The surface this nanobody covers on its target, a Vgr related protein, is assembled from strands, a stretch of helix and the loops around them. It mixes leucines and isoleucines with acidic side chains and exposed backbone.

Target sequence: MELIKLIKMLFTPIKDVNELNLIGMKHFPFKGYKYMMWCGNIIYRGNETPIISEESLTHETIHLMQAKVKGSWIKYYWSYFIQWMKGNPIIHPASSAYYTIPYEMEAYANQHNKEYIDNYHGQFLHCYVIKDRKKTYKLKGGTPRTWKVYLKTIKLEL

Starting nanobody: AVQLQASGGGFVQPGGSLRLSCAASGFTSRIKIMGWFRQAPGKEREFVSAINLKDGSTYYADSVKGRFTISRDNSKNTVYLQMNSLRAEDTATYYCAASLLVYRTTDLEPYYHYWGQGTQVTVSS

In silico complex, binder last:
Amino acid sequence: MELIKLIKMLFTPIKDVNELNLIGMKHFPFKGYKYMMWCGNIIYRGNETPIISEESLTHETIHLMQAKVKGSWIKYYWSYFIQWMKGNPIIHPASSAYYTIPYEMEAYANQHNKEYIDNYHGQFLHCYVIKDRKKTYKLKGGTPRTWKVYLKTIKLEL
Amino acid sequence: AVQLQASGGGFVQPGGSLRLSCAASGFTSRIKIMGWFRQAPGKEREFVSAINLKDGSTYYADSVKGRFTISRDNSKNTVYLQMNSLRAEDTATYYCAASLLVYRTTDLEPYYHYWGQGTQVTVSS
């Protein structure tokens, strides 16, 4: 029942890109996660609505805007999957491949900027690429970034 | 950024009325819920009232139901709290707050992302 609801969301249009809805479910997300963003919905497990910071909300809203540029949830998640595969998740730990996904790199790099989403039309996504096996990347048309600088920018602890 | 400016506090006799205002400025298109909390000296901040800016739904703490009315003026990005039949226990600093999400409940402080400075309401006996 709930899995069918998640699949049906893939075919919903991406409307008014600034809003994320809260939906409670019994079986999703999987154990160990308090919530997940899926097709413009924040899905939480159980009856207790999670506290969601403005930073986390900005992160997930960037994903909503990325999907809007892509045109559909199916196109967005397919491109997301292809990006993840380019990070070699079978050879490298799956979480390490996650942080090399350009969509995630953009979201983490800009989630502290409350105004980033106000004028979003995908103009900077091409700046978030991995160029070589050193996991170094460069910003096209602007500021170069390295993996170490990127990690400091998004304040991740490994 | 969003800034909230609360006003309209003052001194009033028991049984009197006051009208509080909260004006939102900045990038206000993301605001979904606006509400009021209050804190009396020595007490924890407590929920008073909230309004959903999109559908107009209103919420009240049991202690103020029937006496307080929250309303909105979307053209001015402002909400109002009409406080009638004021009592000594309504004496507190009143804070305006705003949330970027429509939560299942509206009465928990951590659900609100922006806070105003507050305005003092004193009901003298």
């Amino acid at each position: 029942m709930e899995l069918i609801k998640l699949i049906k969301m893939l075919f919903t249009p991406i409307k008014d890109v600034n809003e994320l809805n809260l939906i409670g479910m019994k079986h999703f997300p999987f154990k160990g996660y308090k919530y997940m963003m899926w097709c413009g919905n924040i899905i939480y497990r159980g009856n207790e609505t999670p506290i969601i910071s403005e930073e986390s909300l900005t992160h997930e809203t960037i994903h909503l805007m990325q999907a809007k540029v892509k045109g559909s949830w199916i196109k967005y998640y397919w491109s997301y999957f292809i990006q993840w595969m380019k990070g070699n998740p079978i050879i490298h730990p799956a979480s390490s491949a996650y942080y090399t996904i350009p969509y995630e790199m953009e979201a983490y790099a800009n989630q502290h900027n409350k105004e980033y989403i106000d004028n979003y039309h995908g103009q900077f996504l091409h700046c978030y690429v991995i160029k070589d096996r050193k996991k170094t990347y460069k910003l096209k048309g602007g500021t170069p970034r390295t993996w170490k600088v990127y990690l400091k920018t998004i304040k991740l602890e490994l | 950024a969003v800034q909230l400016q609360a006003s309209g506090g003052g001194f009033v006799q028991p049984g009197g009325s006051l009208r509080l205002s909260c004006a939102a400025s900045g990038f206000t298109s993301r605001i979904k819920i606006m509400g009021w909390f209050r804190q009396a000296p020595g007490k924890e901040r407590e929920f008073v009232s909230a309004i959903n800016l999109k559908d107009g739904s209103t919420y009240y703490a049991d202690s103020v139901k029937g006496r307080f009315t929250i309303s909105r003026d979307n053209s001015k990005n402002t909400v109002y709290l009409q406080m009638n039949s004021l009592r000594a226990e309504d004496t507190a600093t009143y804070y305006c707050a705003a949330s970027l999400l429509v939560y299942r409940t509206t009465d928990l402080e951590p659900y609100y992302h922006y806070w105003g400075q507050g305005t003092q309401v004193t009901v003298s006996s």

Residues are numbered sequentially along each chain, not by an antibody scheme. All structures and binding outcomes here are computed predictions, not measurements. Each variant is built from, and compared with, the current lead, which is the best design so far.

The first variant swaps Tyr111 to Asn in the binder's CDR3. With this change, predicted affinity slips. The tyrosine rests against target Ile51 and hydrogen-bonds to the backbone of Thr49, while the variant has no reliable modelled pose. Asparagine may be too small to replace the ring.

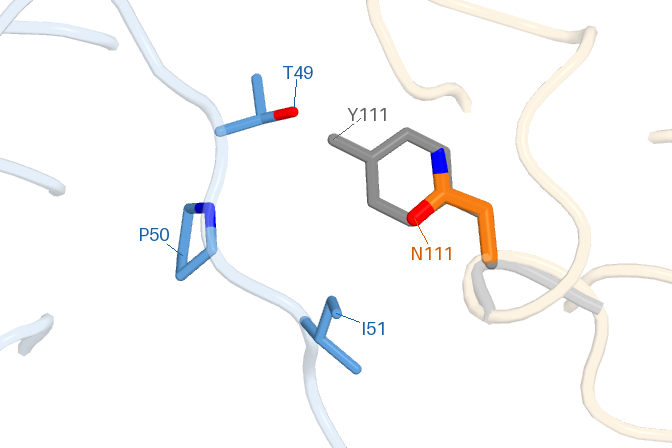
Tyr111 to Asn near target Thr49, Pro50 and Ile51, with the old side chain gray, the new one orange and target residues blue. Each close-up shows one of several predicted models, with close polar atoms joined by dashes; the text follows the consensus of the predictions, so the two can differ.

Pairing Arg104 to Tyr with His113 to Tyr, both in CDR3, gives a weaker predicted binder than the current lead. Arg104 hydrogen-bonds to target Tyr44, and His113 bonds to the target's Ile52 backbone and touches Glu54. The variant cannot be placed with confidence, and this comparison cannot separate the two swaps.

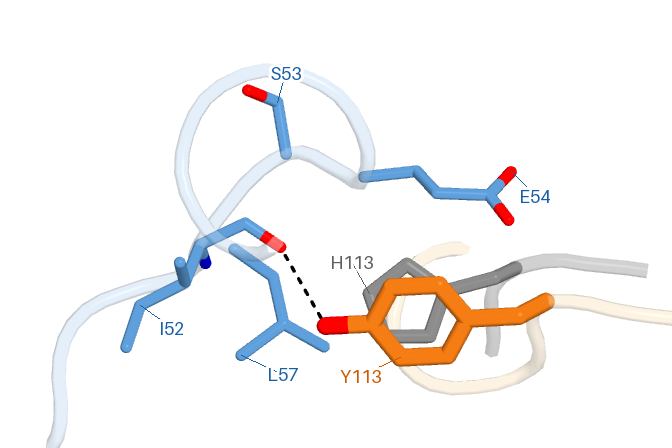
His113 to Tyr beside target Ile52, Ser53, Glu54 and Leu57.

The predicted outcome of Tyr103 to Arg is a loss of binding. This CDR3 ring lies against target Leu22 and Thr49. The variant's pose is uncertain, but a charged group plausibly suits that partly hydrophobic patch less well.

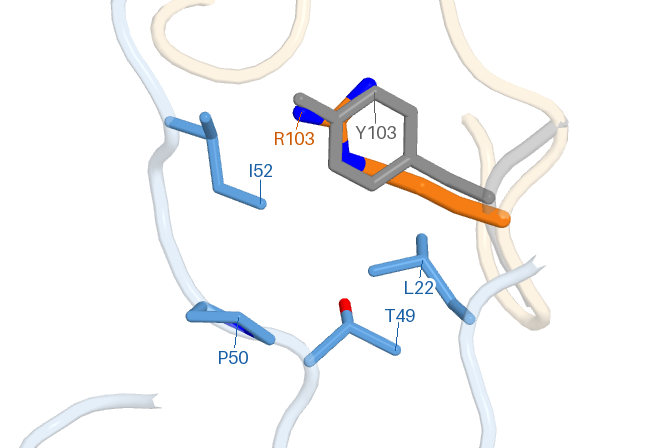
Tyr103 to Arg near target Leu22, Thr49 and Ile52.

Together, Tyr103 to Asp and Tyr111 to Arg are predicted to make the nanobody bind worse. Rings that cover target Leu22, Thr49 and Ile51 both give way to charges, and no dependable pose emerges. Lost packing is a likely cause, though each swap's share is unknown.

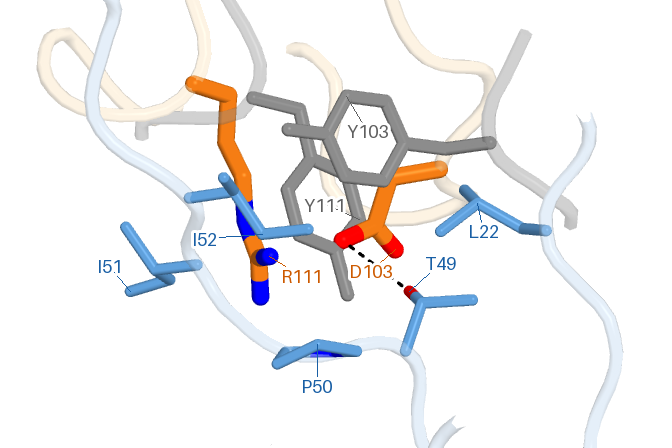
Tyr103 to Asp and Tyr111 to Arg near target Leu22, Thr49 and Ile51.

Next, Leu100 to Phe with Tyr111 to Phe seems to hurt predicted binding. Leu100, in CDR3, sits against Glu54 and Leu57 of the target helix, where a ring may be too bulky. Phe111 lacks the hydroxyl needed for the bond to target Thr49. Without a trustworthy pose, either explanation remains possible, and the starting design is still the current lead.

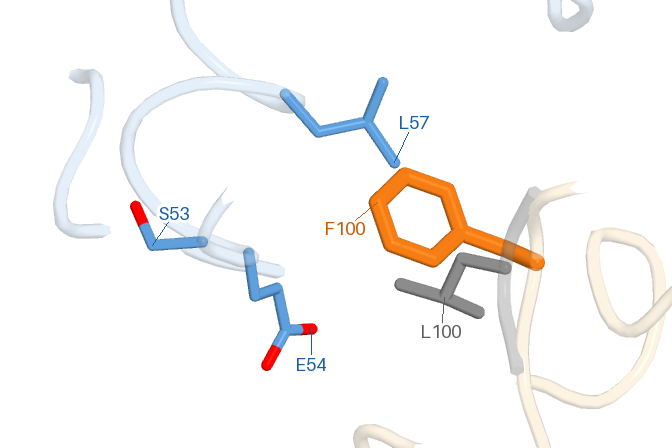
Leu100 to Phe, laid onto the earlier design's pose, near target Glu54 and Leu57.

Where Lys32 to Arg is made in CDR1, predicted affinity climbs. The lysine only grazes target Asn18 and Glu19, whereas arginine packs against both and hydrogen-bonds to the backbones of Asn18 and Leu20. Its broad guanidinium group, with several donors, probably helps it bridge this loop. Binder Tyr103 also gains a bond to the target's Ile52 backbone. This variant becomes the current lead.

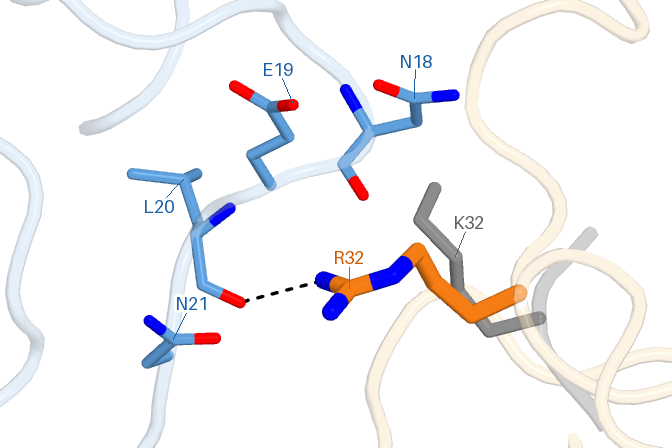
Lys32 to Arg beside target Asn18, Glu19 and Leu20.

As a variant of that lead, His113 to Tyr alone is a stronger predicted binder. Tyrosine keeps the bond to the target's Ile52 backbone and the contact with Glu54, and its larger ring now packs against Ile52 too, which may explain the gain. The backbone of binder Ala1 also bonds to target Glu115. The swap is carried forward. It appeared earlier in a losing pair, on a different lead, so a pair's result need not apply to each member.

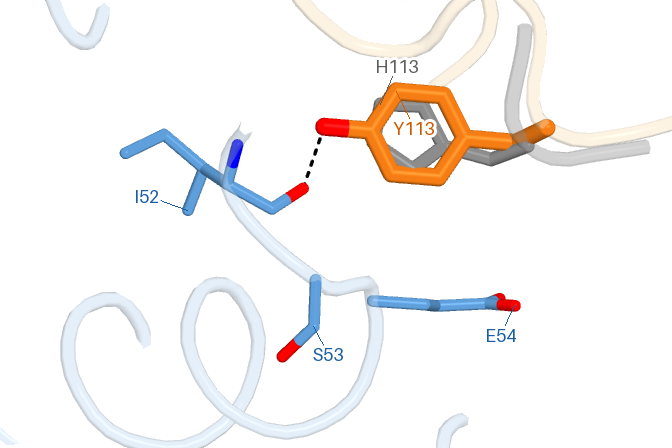
His113 to Tyr beside target Ile52, Ser53 and Glu54.

The outcome of Tyr103 to Val is a large loss of predicted binding. Valine still touches target Leu22 and Thr49 but cannot make the hydrogen bond to the Ile52 backbone. Binder Tyr111 picks up packing and a backbone bond at target Thr49, without making up the difference. Position 103 appears to need tyrosine's combination of ring, reach and polar tip.

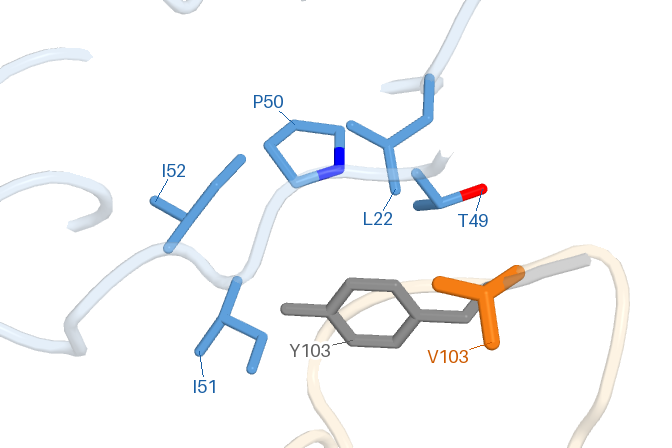
Tyr103 to Val among target Leu22, Thr49 and Ile52.

In CDR1, Phe27 to Leu makes the nanobody bind worse in the model. The ring spans target Lys114, Glu115 and Asp118, while leucine reaches only Glu115. Hydrogen bonds from binder Ala1 to target Glu115 and from binder Arg30 to target Thr58 also disappear, suggesting that the ring helps position its neighbours.

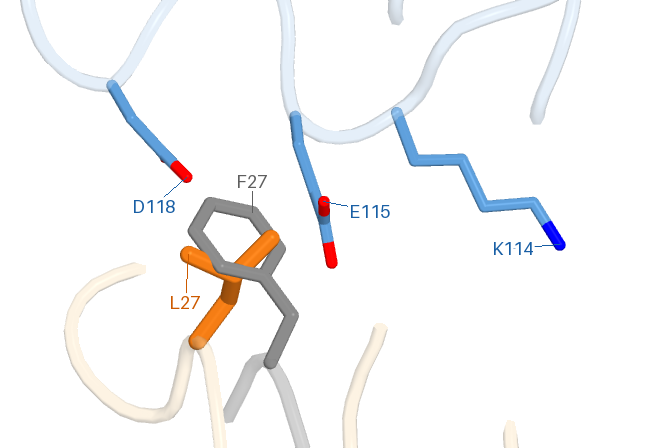
Phe27 to Leu beside target Lys114, Glu115 and Asp118.

Trying Leu100 to Ile hurts predicted binding badly. Leucine contacts both Glu54 and Leu57 on the target helix, and isoleucine keeps only Leu57. The two side chains are isomers, so shape is the likely cause: branching next to the backbone may fit this spot poorly.

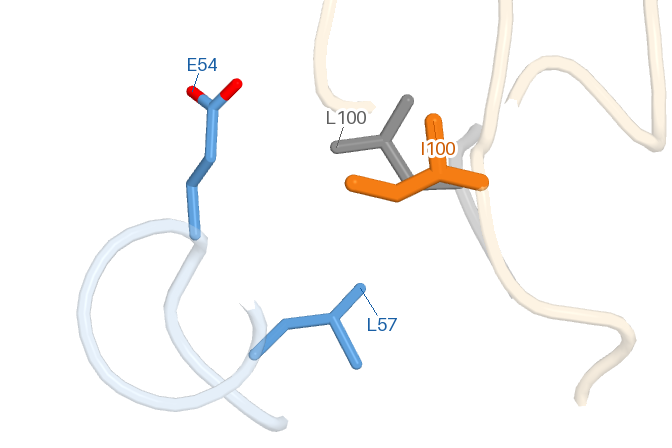
Leu100 to Ile against target Glu54 and Leu57.

Where Tyr113 to Arg and Tyr114 to Leu are made together, predicted affinity falls steeply. Both CDR3 rings lean on target Glu54, with Tyr114 hydrogen-bonding to it and Tyr113 to the target's Ile52 backbone. The variant yields no reliable pose, so the damage cannot be traced to a particular contact or swap.

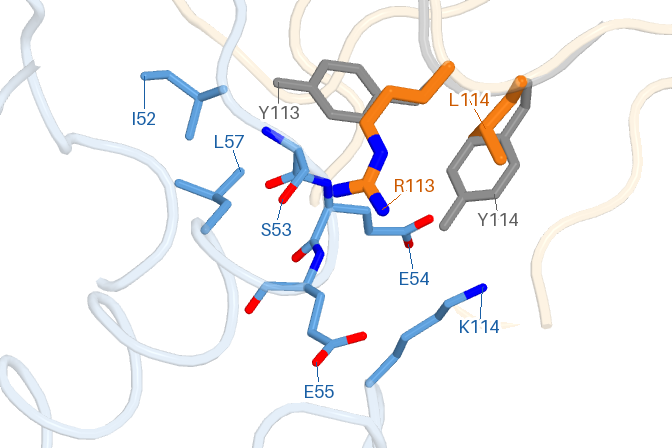
Tyr113 to Arg and Tyr114 to Leu, laid onto the earlier design's pose, near target Ile52 and Glu54.

The Leu101 to Asp variant is a far weaker predicted binder than the current lead. This CDR3 leucine nestles among target Leu20, Leu22, Ile42, Ile52 and Leu57. Although the variant's placement is uncertain, burying a carboxylate in such a hydrophobic cluster would be expected to cost its hydration and return little.

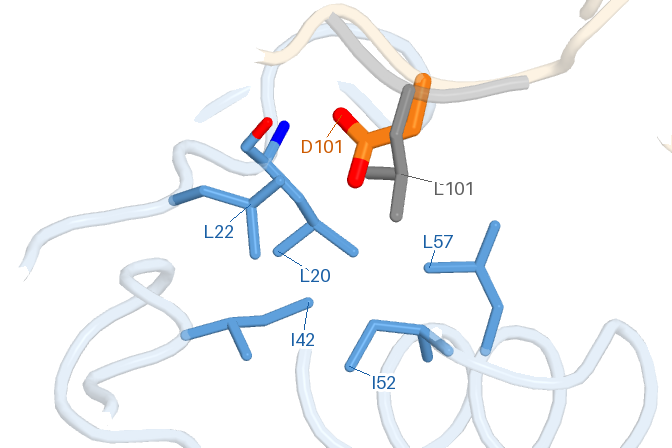
Leu101 to Asp, laid onto the earlier design's pose, among target Leu20, Leu22, Ile42, Ile52 and Leu57.

The outcome of Arg32 to Ser with Arg104 to Pro is a gain in predicted binding. Ser32 touches only target Asn18, giving up arginine's bonds to that loop. Pro104 packs against target Thr49, replacing the bond that Arg104 makes in this lead to the target's Asn47 backbone. Elsewhere, binder Arg30 gains a bond to the backbone of target Lys114, binder Leu101 reaches target Asn21, and binder Lys54 moves its salt bridge from target Glu19 to Asp16. Proline may stiffen CDR3 in a useful shape, but neither swap can be credited alone. Both pass into the current lead.

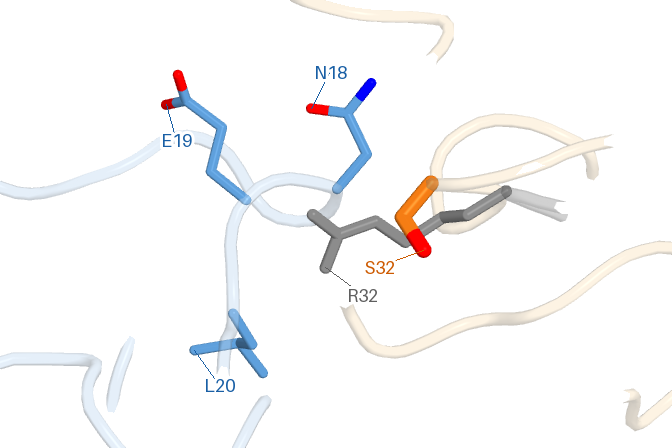
Arg32 to Ser beside target Asn18, Glu19 and Leu20.

Combining Val102 to Pro with Pro104 to Lys is predicted to make the nanobody bind far worse. Val102 pairs its backbone with those of target Leu20 and Leu22 and touches Asn21. Proline, which has no amide hydrogen to donate, merely rests against Leu20. Lys104 loses the contact with target Thr49 and finds no lasting partner. The binder's CDR1 gains bonds to target Asn18 but loses contacts with Glu115 and Thr58. Broken backbone pairing is a plausible cause, though the swaps are not tested separately.

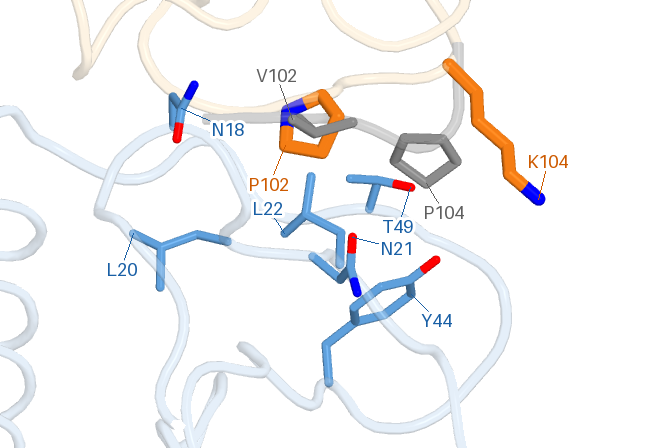
Val102 to Pro and Pro104 to Lys near target Leu20, Asn21, Leu22 and Thr49.

On its own, Tyr114 to Leu sharply hurts predicted binding. The tyrosine both packs against and hydrogen-bonds to target Glu54, and the variant cannot be confidently positioned. Leucine offers neither a flat ring nor a donor for the carboxylate, and either could matter.

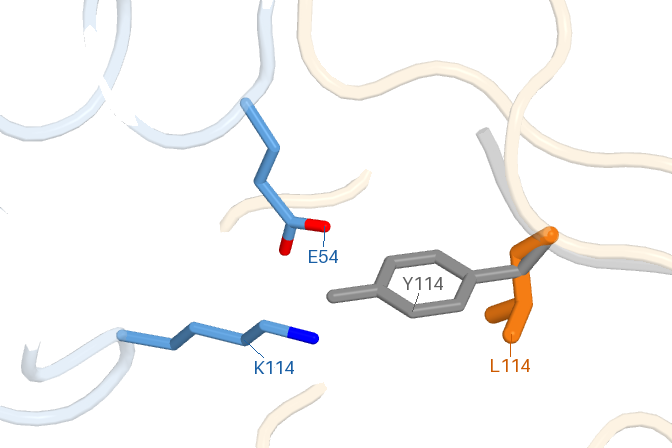
Tyr114 to Leu, laid onto the earlier design's pose, near target Glu54 and Lys114.

Where Tyr113 to Lys is made, predicted affinity drops a long way. The ring covers target Ile52 and Glu54 while the side chain bonds to the Ile52 backbone, and with lysine no convincing pose is found. A positive charge near Glu54 is apparently a poor substitute for that fit.

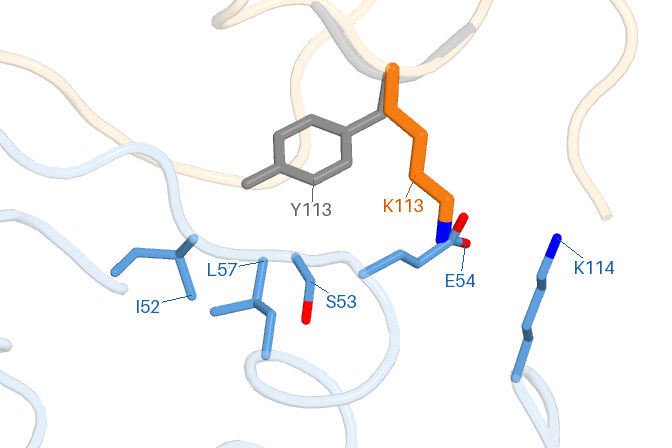
Tyr113 to Lys, laid onto the earlier design's pose, near target Ile52, Glu54 and Leu57.

The best design overall differs from the start by Lys32 to Ser, Arg104 to Pro and His113 to Tyr, and is predicted to bind far better, with a confidently modelled interface.

Final sequence: AVQLQASGGGFVQPGGSLRLSCAASGFTSRISIMGWFRQAPGKEREFVSAINLKDGSTYYADSVKGRFTISRDNSKNTVYLQMNSLRAEDTATYYCAASLLVYPTTDLEPYYYYWGQGTQVTVSS

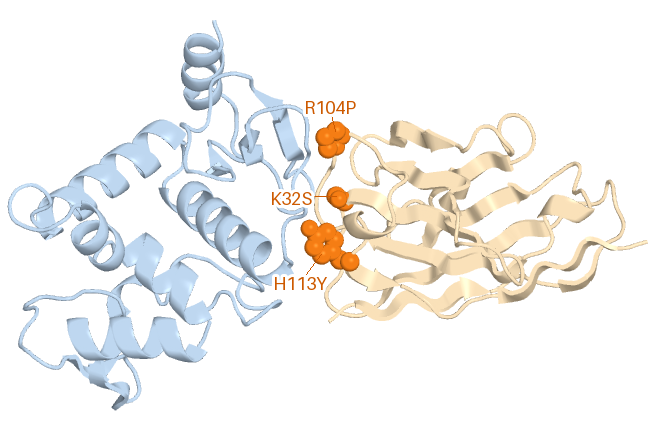
The whole final complex, with the target pale blue, the binder pale orange and the side chains that differ from the start as orange spheres.

Against this target, the predictions favor an interface carried mainly by CDR3. Binder Leu101 fills the hydrophobic cluster, Leu100 fits the helix, and Val102 supplies a backbone able to pair with the target's. Tyrosines are favored at binder positions 103, 113 and 114, where they combine packing with hydrogen bonds to the target's Ile52 backbone or Glu54, and at 111, over target Ile51. In CDR1, phenylalanine is preferred to leucine at 27. Arginine improves on lysine at 32, yet serine there with proline at 104 does better still as a pair. The predictions argue against putting charges in place of the packing leucines and tyrosines, trading the rings for smaller side chains, or assuming that a swap as mild as leucine to isoleucine is harmless.